# Reading a nanobody interface, mutation by mutation

Target, a DAGKc domain-containing protein from fabids (possibly a single domain of it): MEQPENPEQPIMADRVIVNGCVTELTLTSNGKLKFTERGQRSLTVEKEVLGFATEGSKIKIRAIVEGGGGGIFCVASSGALVRKDIVVESLSEDSLSLWSQKLRQYIDSLGRPKRLFVFLNPFGGRKSASKIFVDHVKPLFEDADIQITLQETQYQLHAKEVAKSLDLTKYDGIVCVSGDGILVEVG

Starting nanobody: EVQLVESGGGLVQPGGSLRLSCAASGFTSRFYRDSWVRQAPGKGLEWVSYIFSVIGYINYADSVKGRFTISRDNSKNTLYLQMNSLRAEDTASYYCARLDFLAGLRLVWGQGTLVTVSS

Predicted complex (target, then binder):
């Protein structure tokens, strides 16, 4: 099996401020964002970036990274994954537009789900599973620019009845949340 | 693209312990849910436990609560199931499964590892 040659050709670079640190921000052809924030950082957009937004003159990149400084993690989870904002500042108006365009183009090329229908089952599962979804999982989908259509099931088999009536062309998948887990069906 | 490989199954006496591992390789985003699911001989699938990648919330089936512990080592990309106080009804093939919420919502399964609890 052949080792890849250098797959990380830069396609964009600018001198910016990332989370308060002056750095060069680089986007590579294989979708890595490289910068310095208390040491060298390399984010694989496909793996670690949920999405981004332009907020005024800033780009706010919504990421999931390995944490070492969060403080909210249990001892049992080494290298816990944390939600982190990567705030990029000090871009000219033209650079801001170009960075936003390139990031959008790359993320759109990844074929991610855009629209999910979610069943919550308050009668057939634990209420803690529904609360976990709404409080903790749903915001991560929203950070990934995934539209959630949420419906509580009202009786056993209600999810099956509703799923039969759904226009499957409107959704990229159906997720069921029960007291004991999440099921996913992709149309 | 992601592959899951379970290990650690075997024969154990009632009351004994085993630790299952599930090593993941290949591409996975950071936004996923890992699960243990088991299948007793001649029976359907029964979920056992799950853990979310980011929020770290853990849940267990009532039948295993207090006896089994799910955990992850993110540096090794490995999921674990510590099984204590094993009973004959825990005899099953144990599968790990990953649902990657960003990678097409495809549920990926391992090959399974057999746990037999018998005198």
């Amino acid at each position: 099996m052949e080792q890849p040659e250098n797959p990380e050709q830069p396609i964009m670079a600018d001198r910016v401020i990332v989370n308060g640190c002056v750095t060069e921000l680089t986007l590579t052809s294989n979708g890595k964002l490289k910068f310095t924030e208390r040491g060298q950082r390399s984010l694989t957009v496909e793996k670690e970036v949920l999405g981004f937004a332009t907020e005024g003159s800033k780009i706010k990149i919504r990421a999931i990274v390995e944490g070492g400084g969060g403080g909210i993690f249990c001892v049992a989870s080494s290298g816990a994954l944390v939600r982190k904002d990567i705030v990029v500042e000090s871009l000219s108006e033209d650079s801001l537009s170009l960075w936003s365009q390139k990031l959008r183009q790359y993320i759109d090329s990844l074929g991610r789900p855009k629209r999910l229908f979610v069943f919550l089952n308050p009668f057939g599962g634990r209420k803690s599973a529904s609360k976990i979804f709404v409080d903790h999982v749903k915001p991560l989908f929203e950070d990934a620019d995934i539209q959630i259509t949420l419906q509580e099931t009202q009786y056993q088999l209600h999810a099956k009845e509703v799923a039969k009536s759904l226009d499957l062309t409107k959704y990229d998948g159906i997720v069921c949340v029960s007291g004991d887990g999440i099921l996913v069906e992709v149309g | 693209e992601v592959q899951l490989v379970e290990s650690g199954g075997g024969l154990v006496q009632p009351g004994g312990s085993l630790r299952l591992s599930c090593a993941a390789s290949g591409f996975t985003s950071r936004f996923y849910r890992d699960s243990w699911v088991r299948q007793a001989p001649g029976k359907g699938l029964e979920w056992v436990s799950y853990i979310f990648s980011v929020i770290g919330y853990i849940n267990y089936a009532d039948s295993v609560k207090g006896r089994f512990t799910i955990s992850r080592d993110n540096s090794k990309n490995t999921l674990y199931l510590q099984m204590n106080s094993l009973r004959a009804e825990d005899t099953a093939s144990y599968y790990c499964a990953r649902l990657d919420f960003l990678a097409g919502l495809r549920l990926v399964w391992g090959q399974g590892t057999l746990v037999t609890v018998s005198s």

Numbering is sequential along each chain, not an antibody scheme. The binder's CDR1 meets target K47 and E48 and a hydrophobic patch of L50, I64, L140 and F141. CDR2 lies against target I132, V137 and I182, while CDR3 reaches R112, P113 and L116.

All structures and binding effects here are computed predictions, not laboratory measurements. Mutations are always in the binder, and each candidate is built from the running best and compared with it.

## 1. Aromatics in CDR1 and CDR2

Problem: What do F27L, F31Y and F52H do together?

Solution: The candidate ranks worse. L27 loses target E46 and only grazes K47. Y31 hydrogen-bonds to the target's L140 backbone but loses F141, while H52 trades target V137 and I182 for L140. The added polarity may suit this greasy surface poorly.

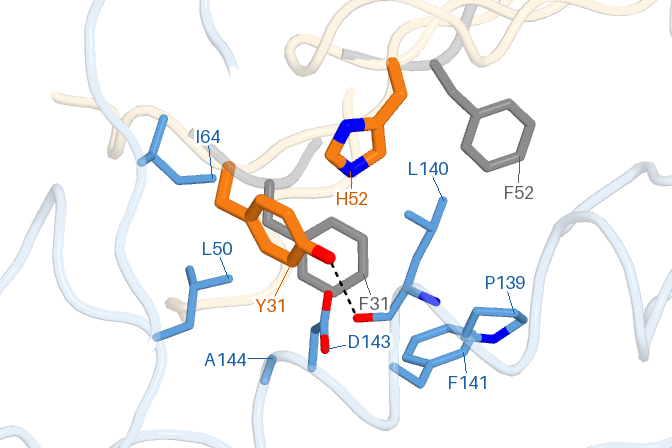
F31Y and F52H near target L50, I64, L140 and F141, with old side chains gray, new ones orange and target residues blue. These views use one predicted model apiece and draw its polar contacts as dashes; some don't hold up in repeat predictions, and the text doesn't count them.

## 2. Mostly CDR2

Problem: How do S29G, Y50E, F52T and S53D fare?

Solution: The modelled interface deteriorates sharply, with no reliable placement of the binder. Y50 had packed on target G181, and F52 on V137 and I182. Removing both rings while adding acids plausibly strips away nonpolar packing.

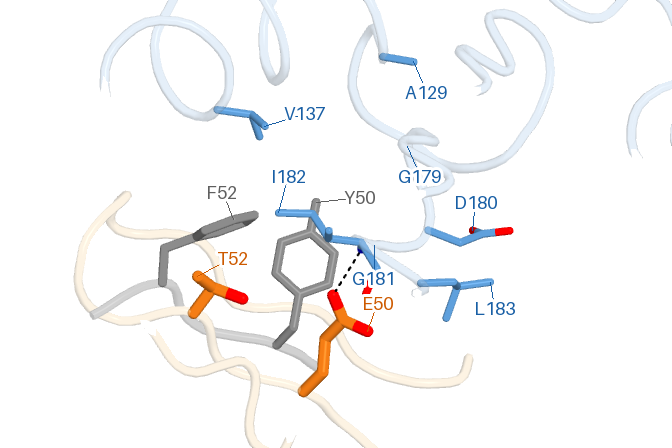
Y50E and F52T near target V137, G181 and I182.

## 3. Position 31

Problem: Can F31I stand in for the ring?

Solution: Predicted affinity is lower. Isoleucine keeps target L50, L140 and F141 but loses I64. Binder F27 also loses its packing, and R30 its backbone bond to target K47. Hydrophobicity alone seems insufficient without the ring's reach.

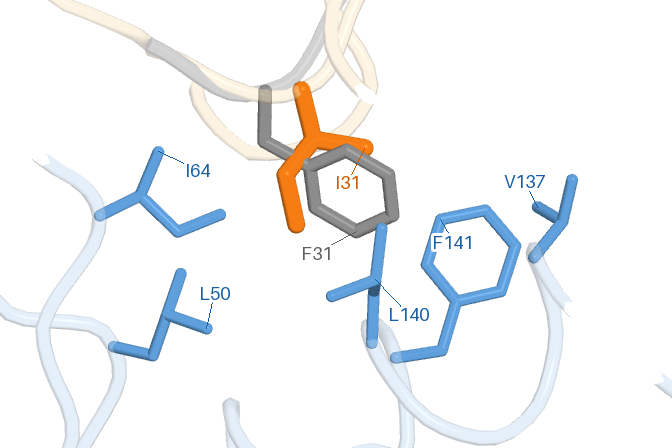
F31I among target L50, I64, L140 and F141.

## 4. All three loops

Problem: What follows from F27L, Y50L, S53D and F101N?

Solution: The candidate ranks far worse, and its pose is uncertain. The replaced rings had touched target E46 and K47 (F27), G181 (Y50) and F141 (F101). Lost aromatic surface is a likely cause, though no mutation can be singled out.

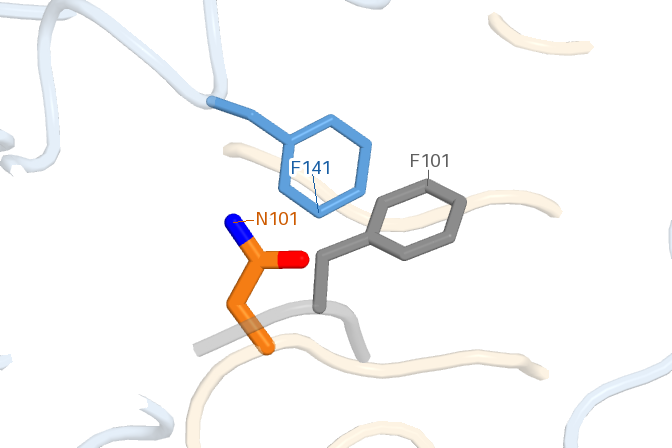
F101N beside target F141, with the variant laid onto the earlier pose.

## 5. Position 102

Problem: What does the larger side chain of L102W do?

Solution: The predicted effect is strongly negative. Tryptophan touches target L50 and R112 just as leucine did, so local contacts do not explain it. Binder F27 loses target E46 and K47, and R30 its backbone bond, suggesting that the bulk displaces CDR1.

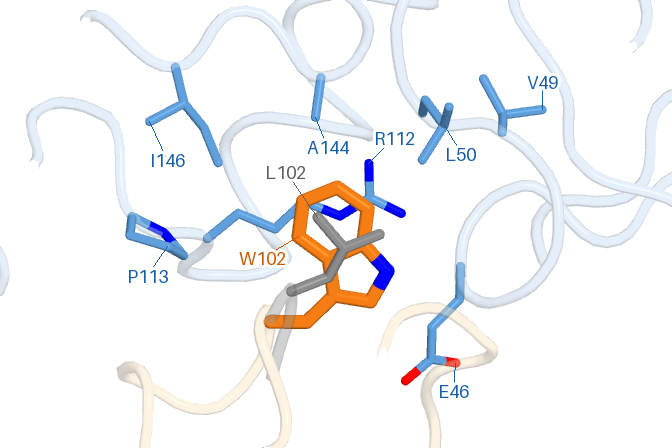
L102W near target L50 and R112.

## 6. Charges and aliphatic side chains

Problem: Where do S29D, R30K, I55L and L105V lead?

Solution: To a weaker expected binder. D29 loses target K47. K30 keeps the salt bridge to target E48 but loses E66, I64 and the K47 backbone bond. L55 gains a backbone bond to target L81 and V105 adds G173, apparently without compensating.

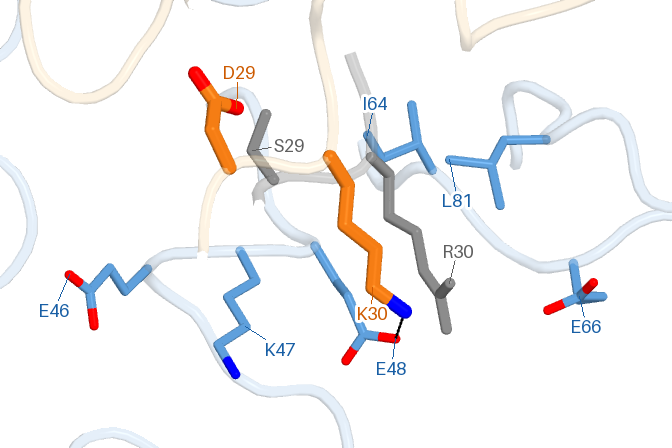
R30K and S29D near target K47, E48 and E66.

## 7. CDR1 and CDR3

Problem: What comes of R30P, R33M, A103G and L107P?

Solution: The modelled interface deteriorates. Proline has neither charge nor a backbone NH, and P30 loses the salt bridges to target E48 and E66 and the backbone bond to K47. M33 loses target I182, G103 only brushes P113, and P107 makes no lasting contact.

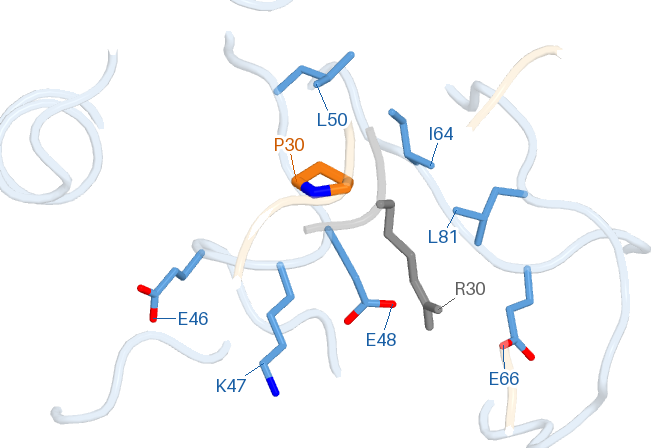
R30P near target K47, E48, I64 and E66.

## 8. Position 107

Problem: Does L107Y change anything?

Solution: Predicted affinity is higher, and this becomes the running best. Leucine had no stable partner, whereas tyrosine packs on target L183, probably thanks to its longer reach. Binder R33 now hydrogen-bonds to the target's C176 backbone.

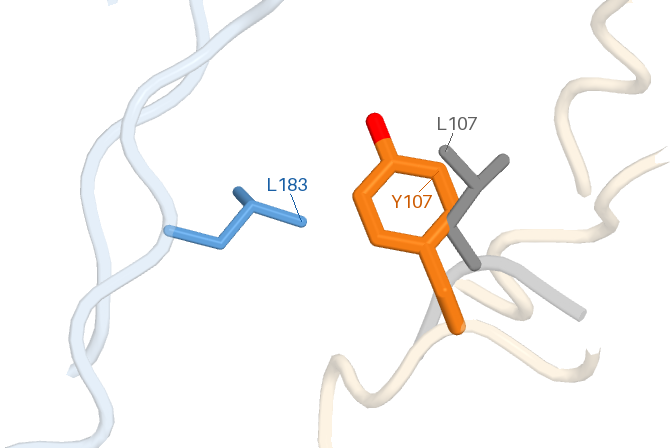
L107Y beside target L183.

## 9. Positions 27, 32 and 102

Problem: What is the effect of F27K, Y32V and L102D?

Solution: The candidate ranks far worse, with no dependable pose. Y32 had only skimmed target L81, but F27 packed against K47 and L102 against L50. Lysine near lysine and an acid against leucine are both plausible liabilities.

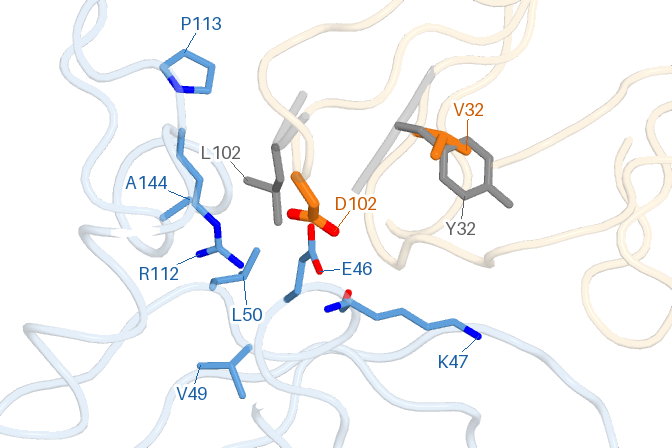
L102D and Y32V near target K47, L50 and R112, laid onto the earlier pose.

## 10. Positions 27, 102 and 106

Problem: And F27Y, L102R and R106K?

Solution: Predicted affinity is much lower, and the binder's position is unresolved. F27Y and R106K are conservative. L102R puts a long cation where leucine touched target L50 and R112, making crowding and repulsion reasonable suspects.

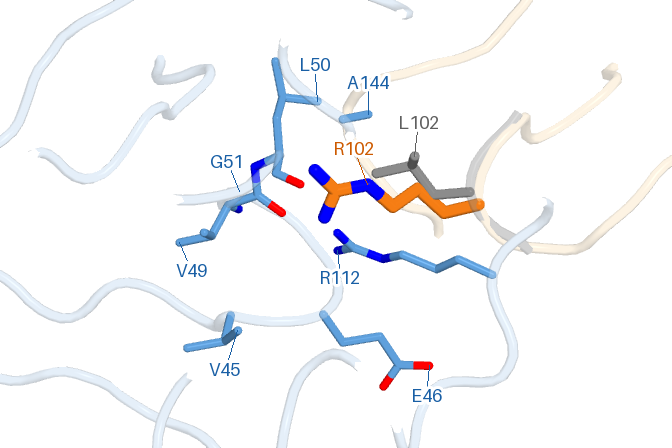
L102R near target L50 and R112, laid onto the earlier pose.

## 11. Positions 30, 33 and 103

Problem: How do R30P, R33M and A103G behave alongside Y107?

Solution: The predicted effect is negative. The pose shifts, and P30 loses the backbone bond to target K47 and the E48 salt bridge. M33 exchanges the target C176 bond for packing on I182, while G103 finds no partner. Binder F27 and S29 also leave target K47, consistent with a disturbed CDR1.

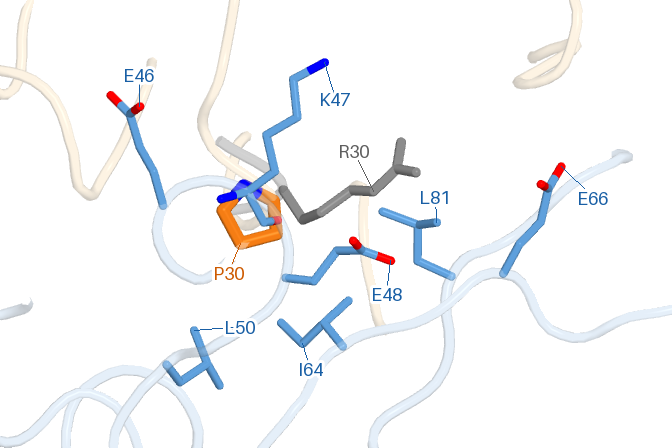
R30P near target K47, E48 and I64.

## 12. Position 106

Problem: What does R106T do alone?

Solution: It ranks about the same and is not kept. Arginine scarcely touched target E185, and threonine hydrogen-bonds to it. Such a bond may only repay the cost of displacing water.

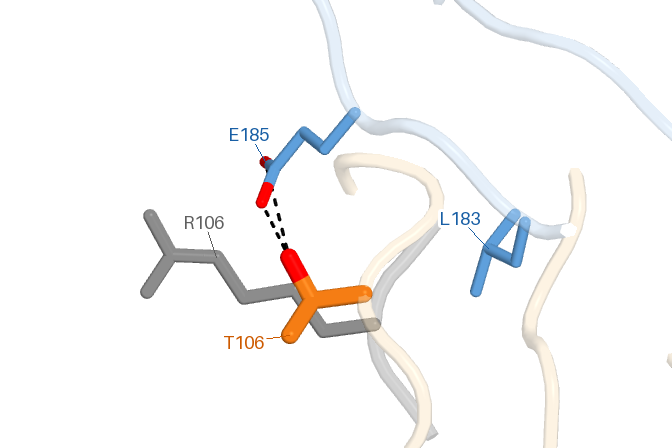
R106T near target L183 and E185.

## 13. Positions 30, 33 and 105

Problem: What results from R30N, R33M and L105G?

Solution: The modelled interface improves, and all three are carried forward. N30 gives up the target E48 salt bridge but keeps the K47 backbone bond, adds a hydrogen bond to the I64 backbone, and removes a positive charge beside K47. M33 swaps its target C176 bond for packing on V177. G105 leaves target P113 and L116, perhaps letting CDR3 settle, as binder Y107 now bonds to the target's C176 backbone. The credit cannot be divided.

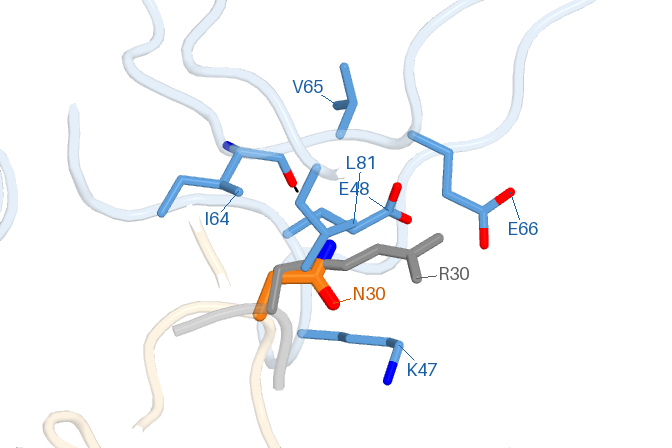
R30N near target K47, E48, I64 and L81.

## 14. Across the loops

Problem: How do T28W, Y57L, L99Y and R106T fare?

Solution: The candidate is expected to be a stronger binder and becomes the running best. L57 adds target F133 to I132, a natural fit for a nonpolar side chain. W28 retains the backbone bond to target K47, and Y99 still packs on V175. T106 trades a salt bridge with target E185, formed in candidate 13, for packing on V186. Broader packing may explain the gain.

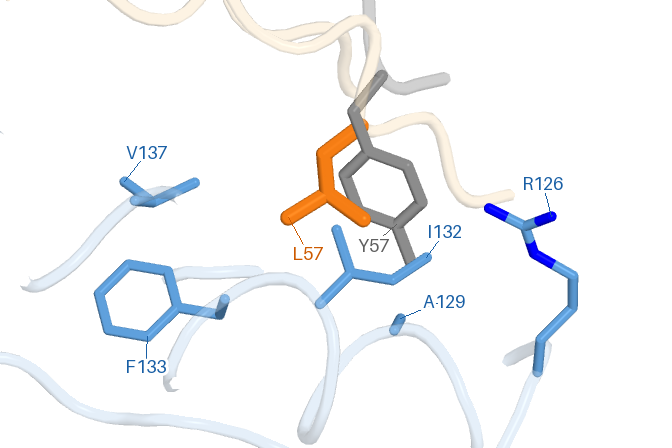
Y57L near target I132 and F133.

## 15. Positions 30, 31 and 99

Problem: What about N30L, F31M and Y99L?

Solution: The candidate ranks worse. L30 keeps the backbone bond to target K47, but its side chain cannot hydrogen-bond to I64. M31 loses target I64 too, as isoleucine did, while L99 keeps V175. A looser hold on I64 may be responsible.

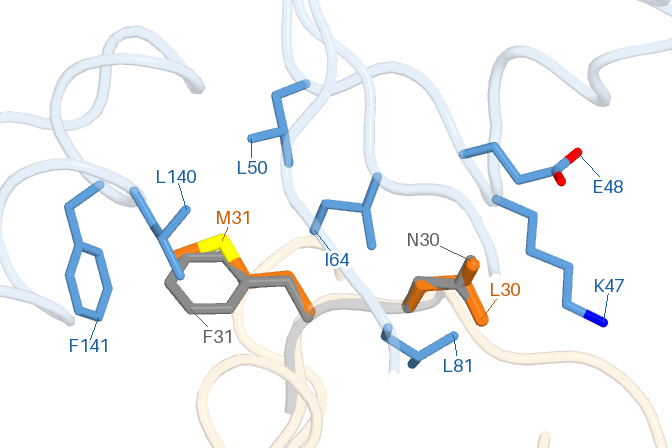
N30L and F31M near target K47, L50, I64 and F141.

## What this target wants

Candidate 14 is the best overall, ranking far better than the start with a confidently modelled interface. It carries T28W, R30N, R33M, Y57L, L99Y, L105G, R106T and L107Y.

Final sequence: EVQLVESGGGLVQPGGSLRLSCAASGFWSNFYMDSWVRQAPGKGLEWVSYIFSVIGLINYADSVKGRFTISRDNSKNTLYLQMNSLRAEDTASYYCARYDFLAGGTYVWGQGTLVTVSS

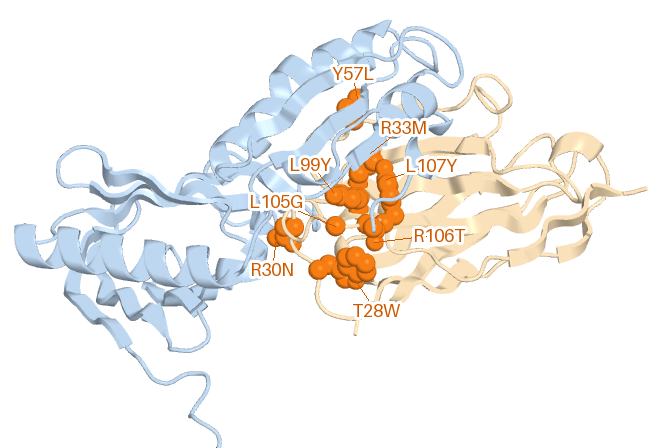
The final complex, with the target pale blue, the binder pale orange and side chains that differ from the start as orange spheres.

In CDR1, the predictions favor F31 spanning target L50, I64, L140 and F141, and a neutral hydrogen-bonding residue, N30, engaging the target's K47 and I64 backbones. In CDR3, they favor a modestly sized nonpolar L102 against target L50 and an aromatic Y107 reaching C176 and I182.

They also favor keeping the rings of F27, Y50, F52 and F101, with M33 on target V177, L57 on I132 and F133, and glycine at 105, though these positions were only changed in combination.

The predictions argue against bulk or charge at binder position 102, proline at 30, replacing F31, and trading aromatic packing for polar side chains. Salt bridges appear less important here than well-fitted nonpolar surfaces and backbone hydrogen bonds.